# A nanobody against a Cytophagaceae nucleotidyltransferase domain

The target is a nucleotidyltransferase domain-containing protein from Cytophagaceae, possibly represented here by a single domain. The site spans a helix, several strands and the loop near the C-terminus.

Target sequence: MNKYGLDNDVLAEIAAIFEQYPPVSRVVLFGSRAMGTHRPGSDIDLAIEGDDLGLWDIVNLLDALEELDLLYSFDLLNRQNIAEPALIDHINRVGVPIYNRLPVTAS

Starting nanobody: QVQLQESGGGLVEAGGSLRLSCLGSGLTFRDYVMGWFRQAPGKEREFVASIQGIVDFTNYADSVKGRFTISRDNAKNTVYLQMSSLKPEDTAVYYCAGRLYPEPDVWGQGTQVTVSS

The two are predicted to dock like this:
Amino acid sequence: MNKYGLDNDVLAEIAAIFEQYPPVSRVVLFGSRAMGTHRPGSDIDLAIEGDDLGLWDIVNLLDALEELDLLYSFDLLNRQNIAEPALIDHINRVGVPIYNRLPVTAS
Amino acid sequence: QVQLQESGGGLVEAGGSLRLSCLGSGLTFRDYVMGWFRQAPGKEREFVASIQGIVDFTNYADSVKGRFTISRDNAKNTVYLQMSSLKPEDTAVYYCAGRLYPEPDVWGQGTQVTVSS
């Protein structure tokens, strides 16, 4: 159990979903879990980053995360679509990068 | 900016073992996803293994699963590749790499691994 109230196994399962979804380059945990103020039932708040992410990517990823059949609820946002300054500031200040895609080495 | 330096390469007999190290420098090293790539003569560089910075998640190319283990020690700013049951086809220059999107990718200079039959 880490300081975000999530087992390492849960975080690894989440990372595996994003590893299998090439358009995503980075995933940032935010909200109460990132701040350490969460309660047992708090959502897992994730912001995703990458090129050409759209609404259907959010739908597909949220569906995949829910299929993990975890005891947690997910909130999944496309970072590029966030317009509220307070939320942007929050993510920039407290966000925790839980997944980064390793570069592809094409010659 | 993170900078990477590989070490630990050399000549080893088939079936042998070797441990590669990748020393990183930089204040945010632990946030980077780190990995190993290799390039044999006349071939394209290929993925070997990766390890996330904060989340305990690793990934391996099929050709090395069960033989190679990636690990990291963030206190030492170091990533390791433990190679076992080495085969002549593992002969390559091995490169350490890192990424923290959207920052530029970081690459080491490479270390030679030669597996003799």

Numbering runs sequentially along each chain and follows no antibody scheme. However believable they seem, all structures and binding effects here are computed, not measured. Each mutant is made from and compared with the best design so far, called the parent.

## The target helix and the approach to Pro97

Problem: What follows from changing valine 55 to phenylalanine in CDR2?

Solution: The mutant ranks worse and is dropped. Val55 rests against target Leu11 and Ile98, whereas phenylalanine yields no reliable model of the complex. The ring is probably too large for the space between helix and strand.

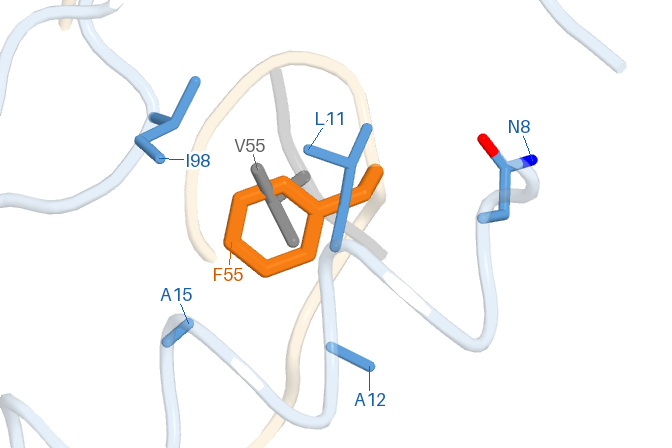
Valine 55 to phenylalanine near target Leu11 and Ile98, with the old side chain gray, the new one orange and target residues blue. Dashes in these pictures mark polar contacts in a single prediction; the text follows the consensus of the predictions, so the two can differ.

Problem: How does arginine 30 to glutamate, in CDR1, fare?

Solution: It is a better predicted binder and becomes the parent. Neither side chain keeps a steady hold on the target, so contacts do not explain the gain.

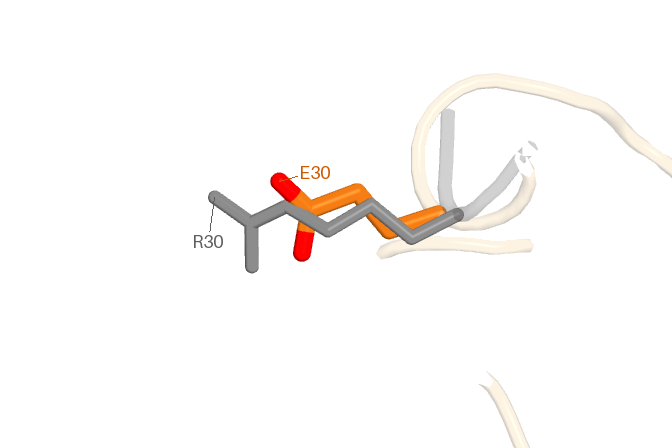
Arginine 30 to glutamate, with no target residue close enough to draw.

Problem: What comes of pairing aspartate 31 to methionine in CDR1 with leucine 100 to asparagine in CDR3?

Solution: The mutant ranks better, and both mutations are kept. Met31 retains the backbone hydrogen bond to target Asn100 and lies against Pro97, which Asp31 touches in the starting model but not in the parent. Binder residue 100 only grazes target Arg26 and Asn100, before and after. Methionine may suit the nonpolar proline ring, but neither mutation can be credited alone.

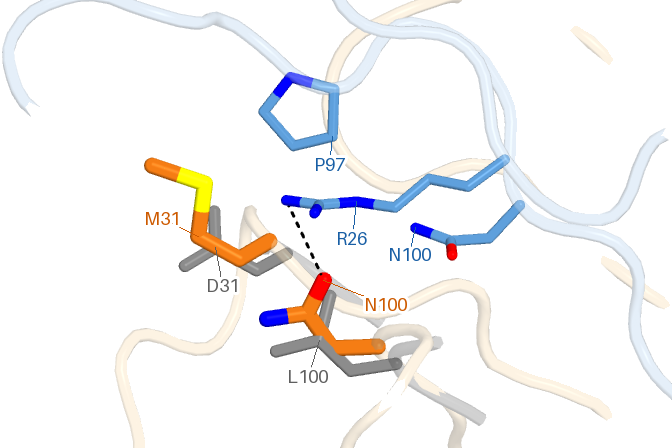
Aspartate 31 to methionine and leucine 100 to asparagine, with target Arg26, Pro97 and Asn100.

Problem: In CDR2, what do phenylalanine 57 to glycine and asparagine 59 to aspartate do together?

Solution: The mutant is predicted to bind far more weakly and is discarded. Phe57 covers target Ala12, Ala15, Ala16 and Glu19, and Asn59 hydrogen-bonds to Glu19; neither replacement keeps a steady contact. New contacts elsewhere, including binder Asp56 with target Asn8, do not compensate. Uncovering the helix and placing an acid near Glu19 could both contribute.

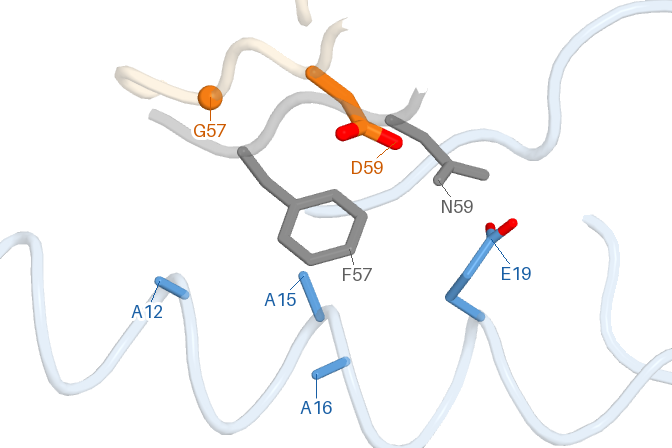
Phenylalanine 57 to glycine and asparagine 59 to aspartate, with target Ala12, Ala15, Ala16 and Glu19.

## Target Leu102 and the CDR3 loop

Problem: What is the effect of glycine 35 to aspartate, at the end of CDR1?

Solution: It is computed to be strongly unfavorable, so the parent stays. Gly35 just brushes target Leu102. With aspartate the nanobody shifts: its Val33 and Phe37 leave Leu102, and Met31 loses its backbone bond, although Glu30 now pairs with target Lys3. A charged group probably fits poorly in the nonpolar pocket that receives the leucine.

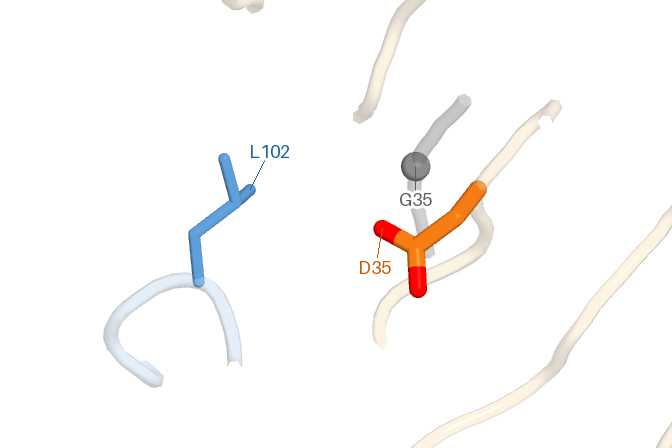
Glycine 35 to aspartate beside target Leu102.

Problem: How does the design respond to proline 102 to serine in CDR3?

Solution: This is a poorer predicted binder and is set aside. Pro102 has no lasting target contact, and serine merely skims Arg26. Other contacts rearrange: binder Tyr101 leaves target Glu49 and takes over from Arg99 in bonding to the target Arg101 backbone, while binder Ile54 leaves Pro97. The proline may matter by holding the loop in shape.

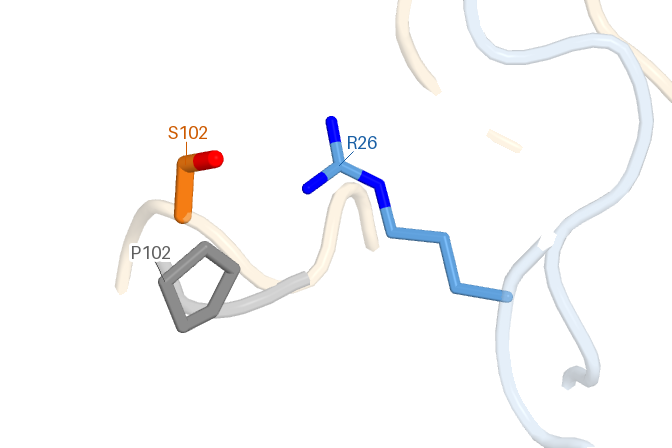
Proline 102 to serine near target Arg26, with the old binder laid onto the new pose.

Problem: And proline 102 to aspartate?

Solution: The mutant ranks far worse, and proline remains. Asp102 gains a salt bridge with target Arg26 but sits near the like charge of Glu49, and binder Tyr101 loses its backbone bond to target Asn100. Repulsion, added to the loss of proline's rigidity, plausibly outweighs the new ion pair.

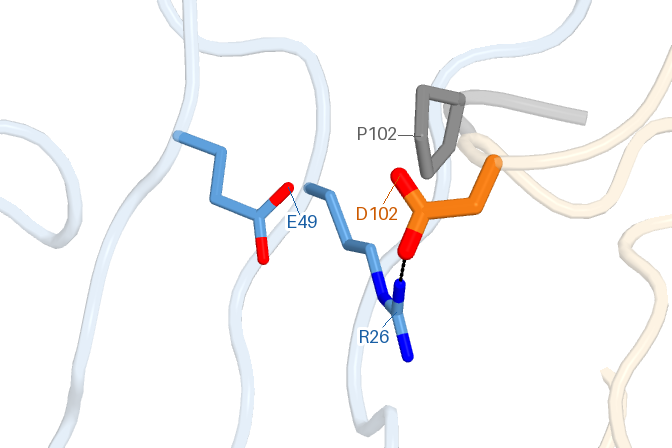
Proline 102 to aspartate, with target Arg26 and Glu49.

Problem: What results from isoleucine 54 to valine in CDR2 plus glycine 98 to aspartate in CDR3?

Solution: The pair gives a much poorer predicted binder and is not kept. Ile54 touches target Val96 and Pro97, but the shorter valine reaches only Val96. Gly98 lightly touches target Leu102, while aspartate finds no steady partner. A hydrogen bond appears between binder Asn100 and target Asn100. An acid near the leucine may be the larger cost, though the mutations are not tested separately.

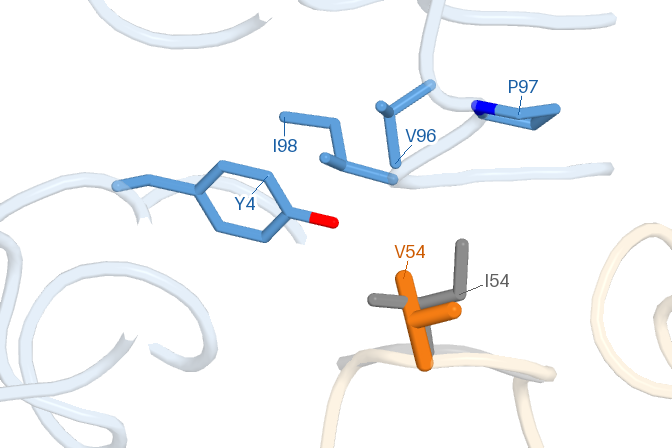
Isoleucine 54 to valine, with target Tyr4, Val96, Pro97 and Ile98.

## Across the target strands

Problem: How does valine 55 to tyrosine fare alongside asparagine 100 to glutamate?

Solution: Far weaker binding is predicted, and the parent stands. No dependable pose remains to replace Val55's packing on target Leu11 and Ile98 or binder Asn100's light touch near Arg26. Crowding by tyrosine would agree with the phenylalanine result, but glutamate's share is unknown.

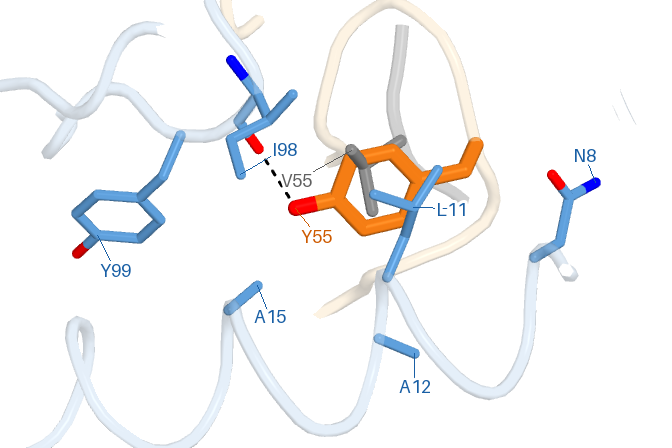
Valine 55 to tyrosine, with target Leu11, Ala12, Ala15 and Ile98.

Problem: What does valine 33 to proline do in CDR1?

Solution: It ranks much worse and is rejected. Val33 lies against target Asn100 and Leu102, and the proline mutant cannot be placed with confidence. Proline lacks valine's branched shape and a backbone NH, so it may disturb both the packing and the local fold.

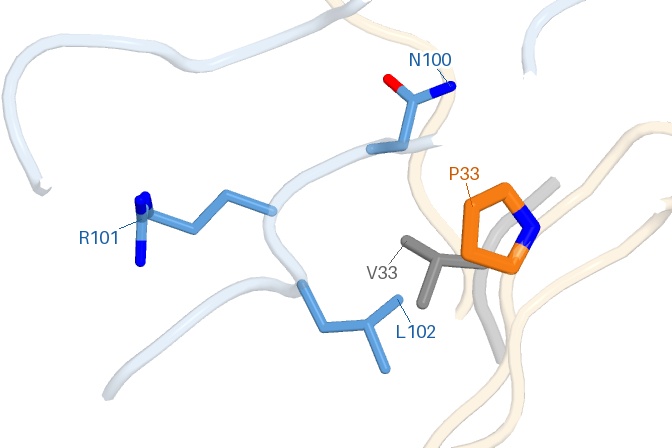
Valine 33 to proline, with target Asn100, Arg101 and Leu102.

Problem: What happens on changing tyrosine 101 to tryptophan in CDR3?

Solution: The mutation is computed to be unfavorable, so tyrosine stays. Both rings lie on target Ser25, Arg26 and Glu49, with a backbone bond to Asn100. Trp101 adds a backbone bond to Arg26, but binder Arg99 loses its bond to the target Arg101 backbone. The larger ring may nudge the loop out of position.

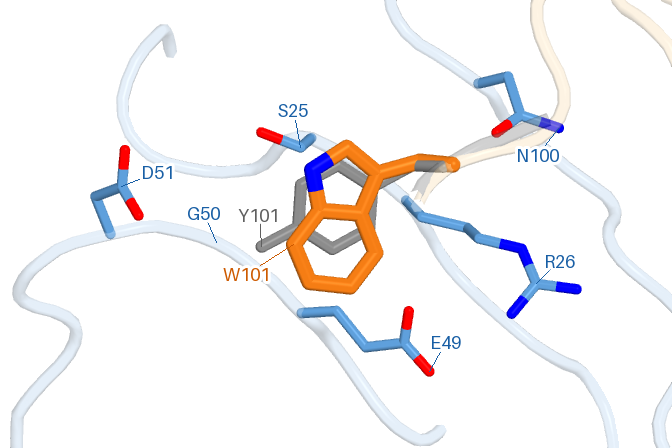
Tyrosine 101 to tryptophan, with target Ser25, Arg26, Glu49 and Asn100.

Problem: What about isoleucine 54 to asparagine combined with tyrosine 101 to asparagine?

Solution: The mutant ranks worse and is not carried forward. Asn54 still touches target Val96 but trades packing on Pro97 for a hydrogen bond to its backbone. Asn101 bonds to target Arg26 and Glu49, giving up the ring's packing and the backbone bond to Asn100. Taken together, the new hydrogen bonds seem not to repay the lost packing.

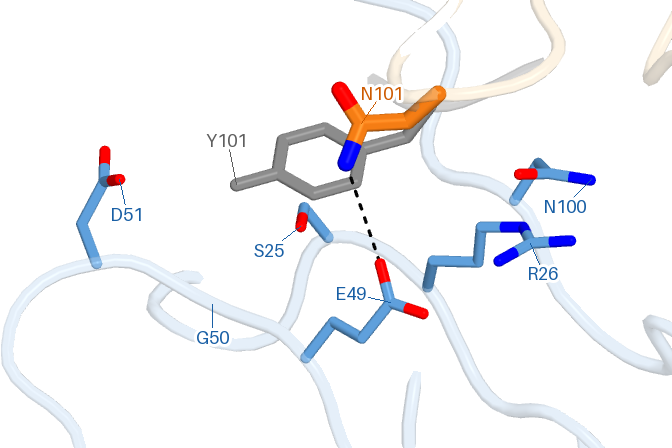
Tyrosine 101 to asparagine, with target Ser25, Arg26, Glu49 and Asn100.

Problem: What is the outcome of asparagine 100 to aspartate in CDR3?

Solution: The mutant is predicted to bind more tightly and becomes the parent. Where asparagine hardly engages the target, Asp100 forms a salt bridge with Arg26 and a hydrogen bond with target Asn100. Binder Tyr101 also settles against Gly50. The two side chains are nearly the same size, so well-placed charge is the likely cause. Unlike Asp102, this acid shows no close approach to Glu49.

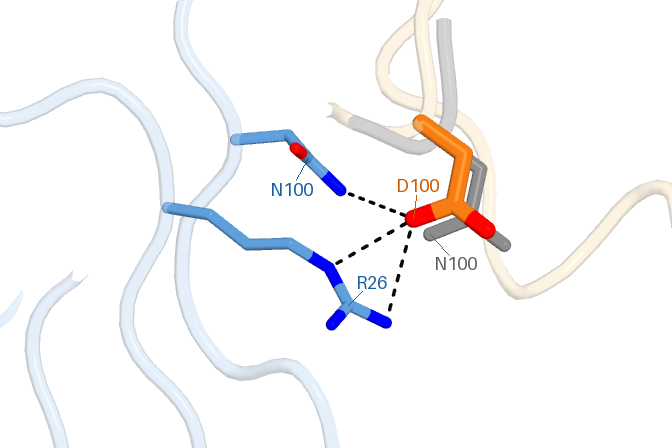
Asparagine 100 to aspartate, with target Arg26 and Asn100.

## The target's C-terminal loop and Glu19

Problem: How does valine 33 to glutamine compare with the parent?

Solution: It is a far poorer predicted binder and is dropped. As with proline, valine's packing on target Asn100 and Leu102 gives way to an unreliable model. Both results suggest that this spot needs valine's compact, branched, nonpolar shape.

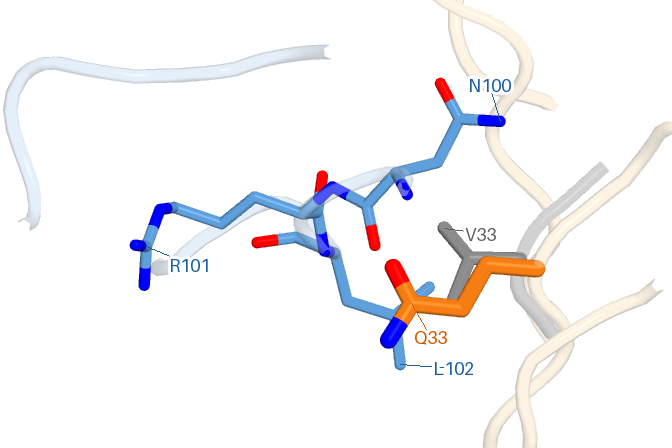
Valine 33 to glutamine, with target Asn100, Arg101 and Leu102.

Problem: What follows from glycine 35 to glutamine in CDR1 with arginine 99 to serine in CDR3?

Solution: The combination is computed to be highly unfavorable and is discarded. In the parent, Gly35 borders target Leu102, while Arg99 bonds to the Arg101 backbone and lies against Pro103. The mutant has no trustworthy pose. Glutamine may crowd the leucine, as aspartate may, and serine is probably too short to replace arginine; either could be responsible.

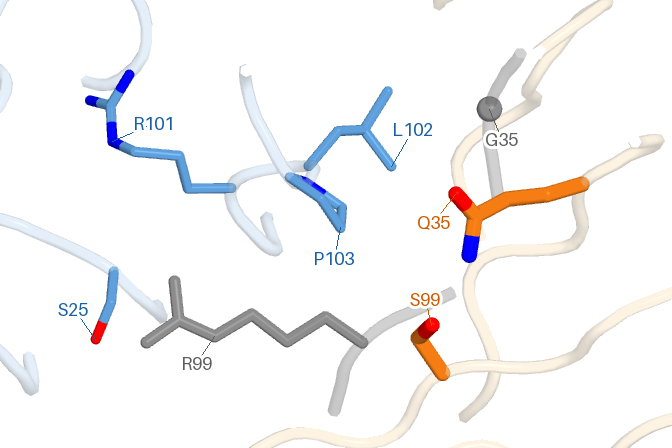
Arginine 99 to serine and glycine 35 to glutamine, with target Arg101, Leu102 and Pro103.

Problem: What does asparagine 59 to serine do in CDR2?

Solution: The mutant ranks about the same, and the parent is retained. Serine preserves asparagine's hydrogen bond to target Glu19, suggesting that either neutral donor serves.

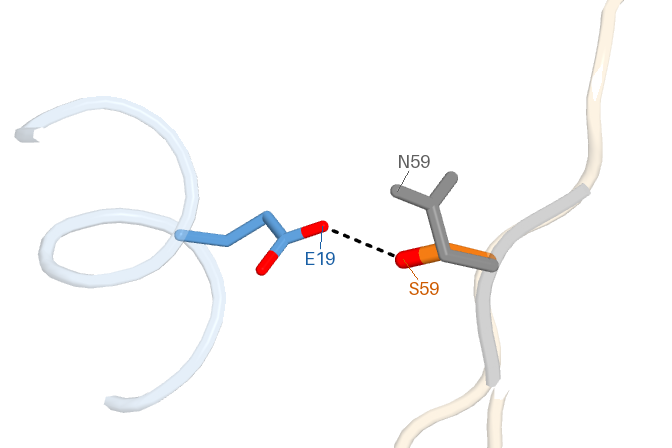
Asparagine 59 to serine beside target Glu19.

## What the target wants

The best design carries arginine 30 to glutamate, aspartate 31 to methionine and, by way of asparagine, leucine 100 to aspartate. It ranks far better than the start, and its interface is confidently predicted.

Final nanobody: QVQLQESGGGLVEAGGSLRLSCLGSGLTFEMYVMGWFRQAPGKEREFVASIQGIVDFTNYADSVKGRFTISRDNAKNTVYLQMSSLKPEDTAVYYCAGRDYPEPDVWGQGTQVTVSS

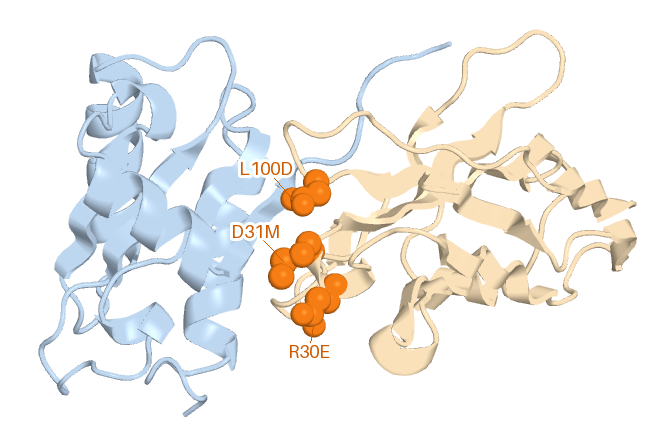
The final complex, with the target pale blue, the binder pale orange and side chains that differ from the start as orange spheres.

The predictions favor a nonpolar cradle for target Leu102, made of binder Val33, Phe37 and Phe47, with glycine left at 35 and probably at 98. In CDR2 they favor Ile54 on target Val96 and Pro97, a compact Val55 against Leu11 and Ile98, Phe57 across the helix, and a neutral donor at 59 for Glu19.

Along the strands, the favored design has binder Asp100 paired with target Arg26 and Tyr101 over Ser25, Arg26 and Glu49, with Pro102 apparently bracing the loop. Binder Met31, Gln52 and Tyr101 hydrogen-bond to target Asn100, and Arg99 holds the Arg101 backbone. Glu30 is favored without an evident partner.

The predictions argue against aromatic bulk at binder position 55, tryptophan at 101, proline at 33, polar or charged side chains around target Leu102, and acids near target Glu49 or, less certainly, Glu19.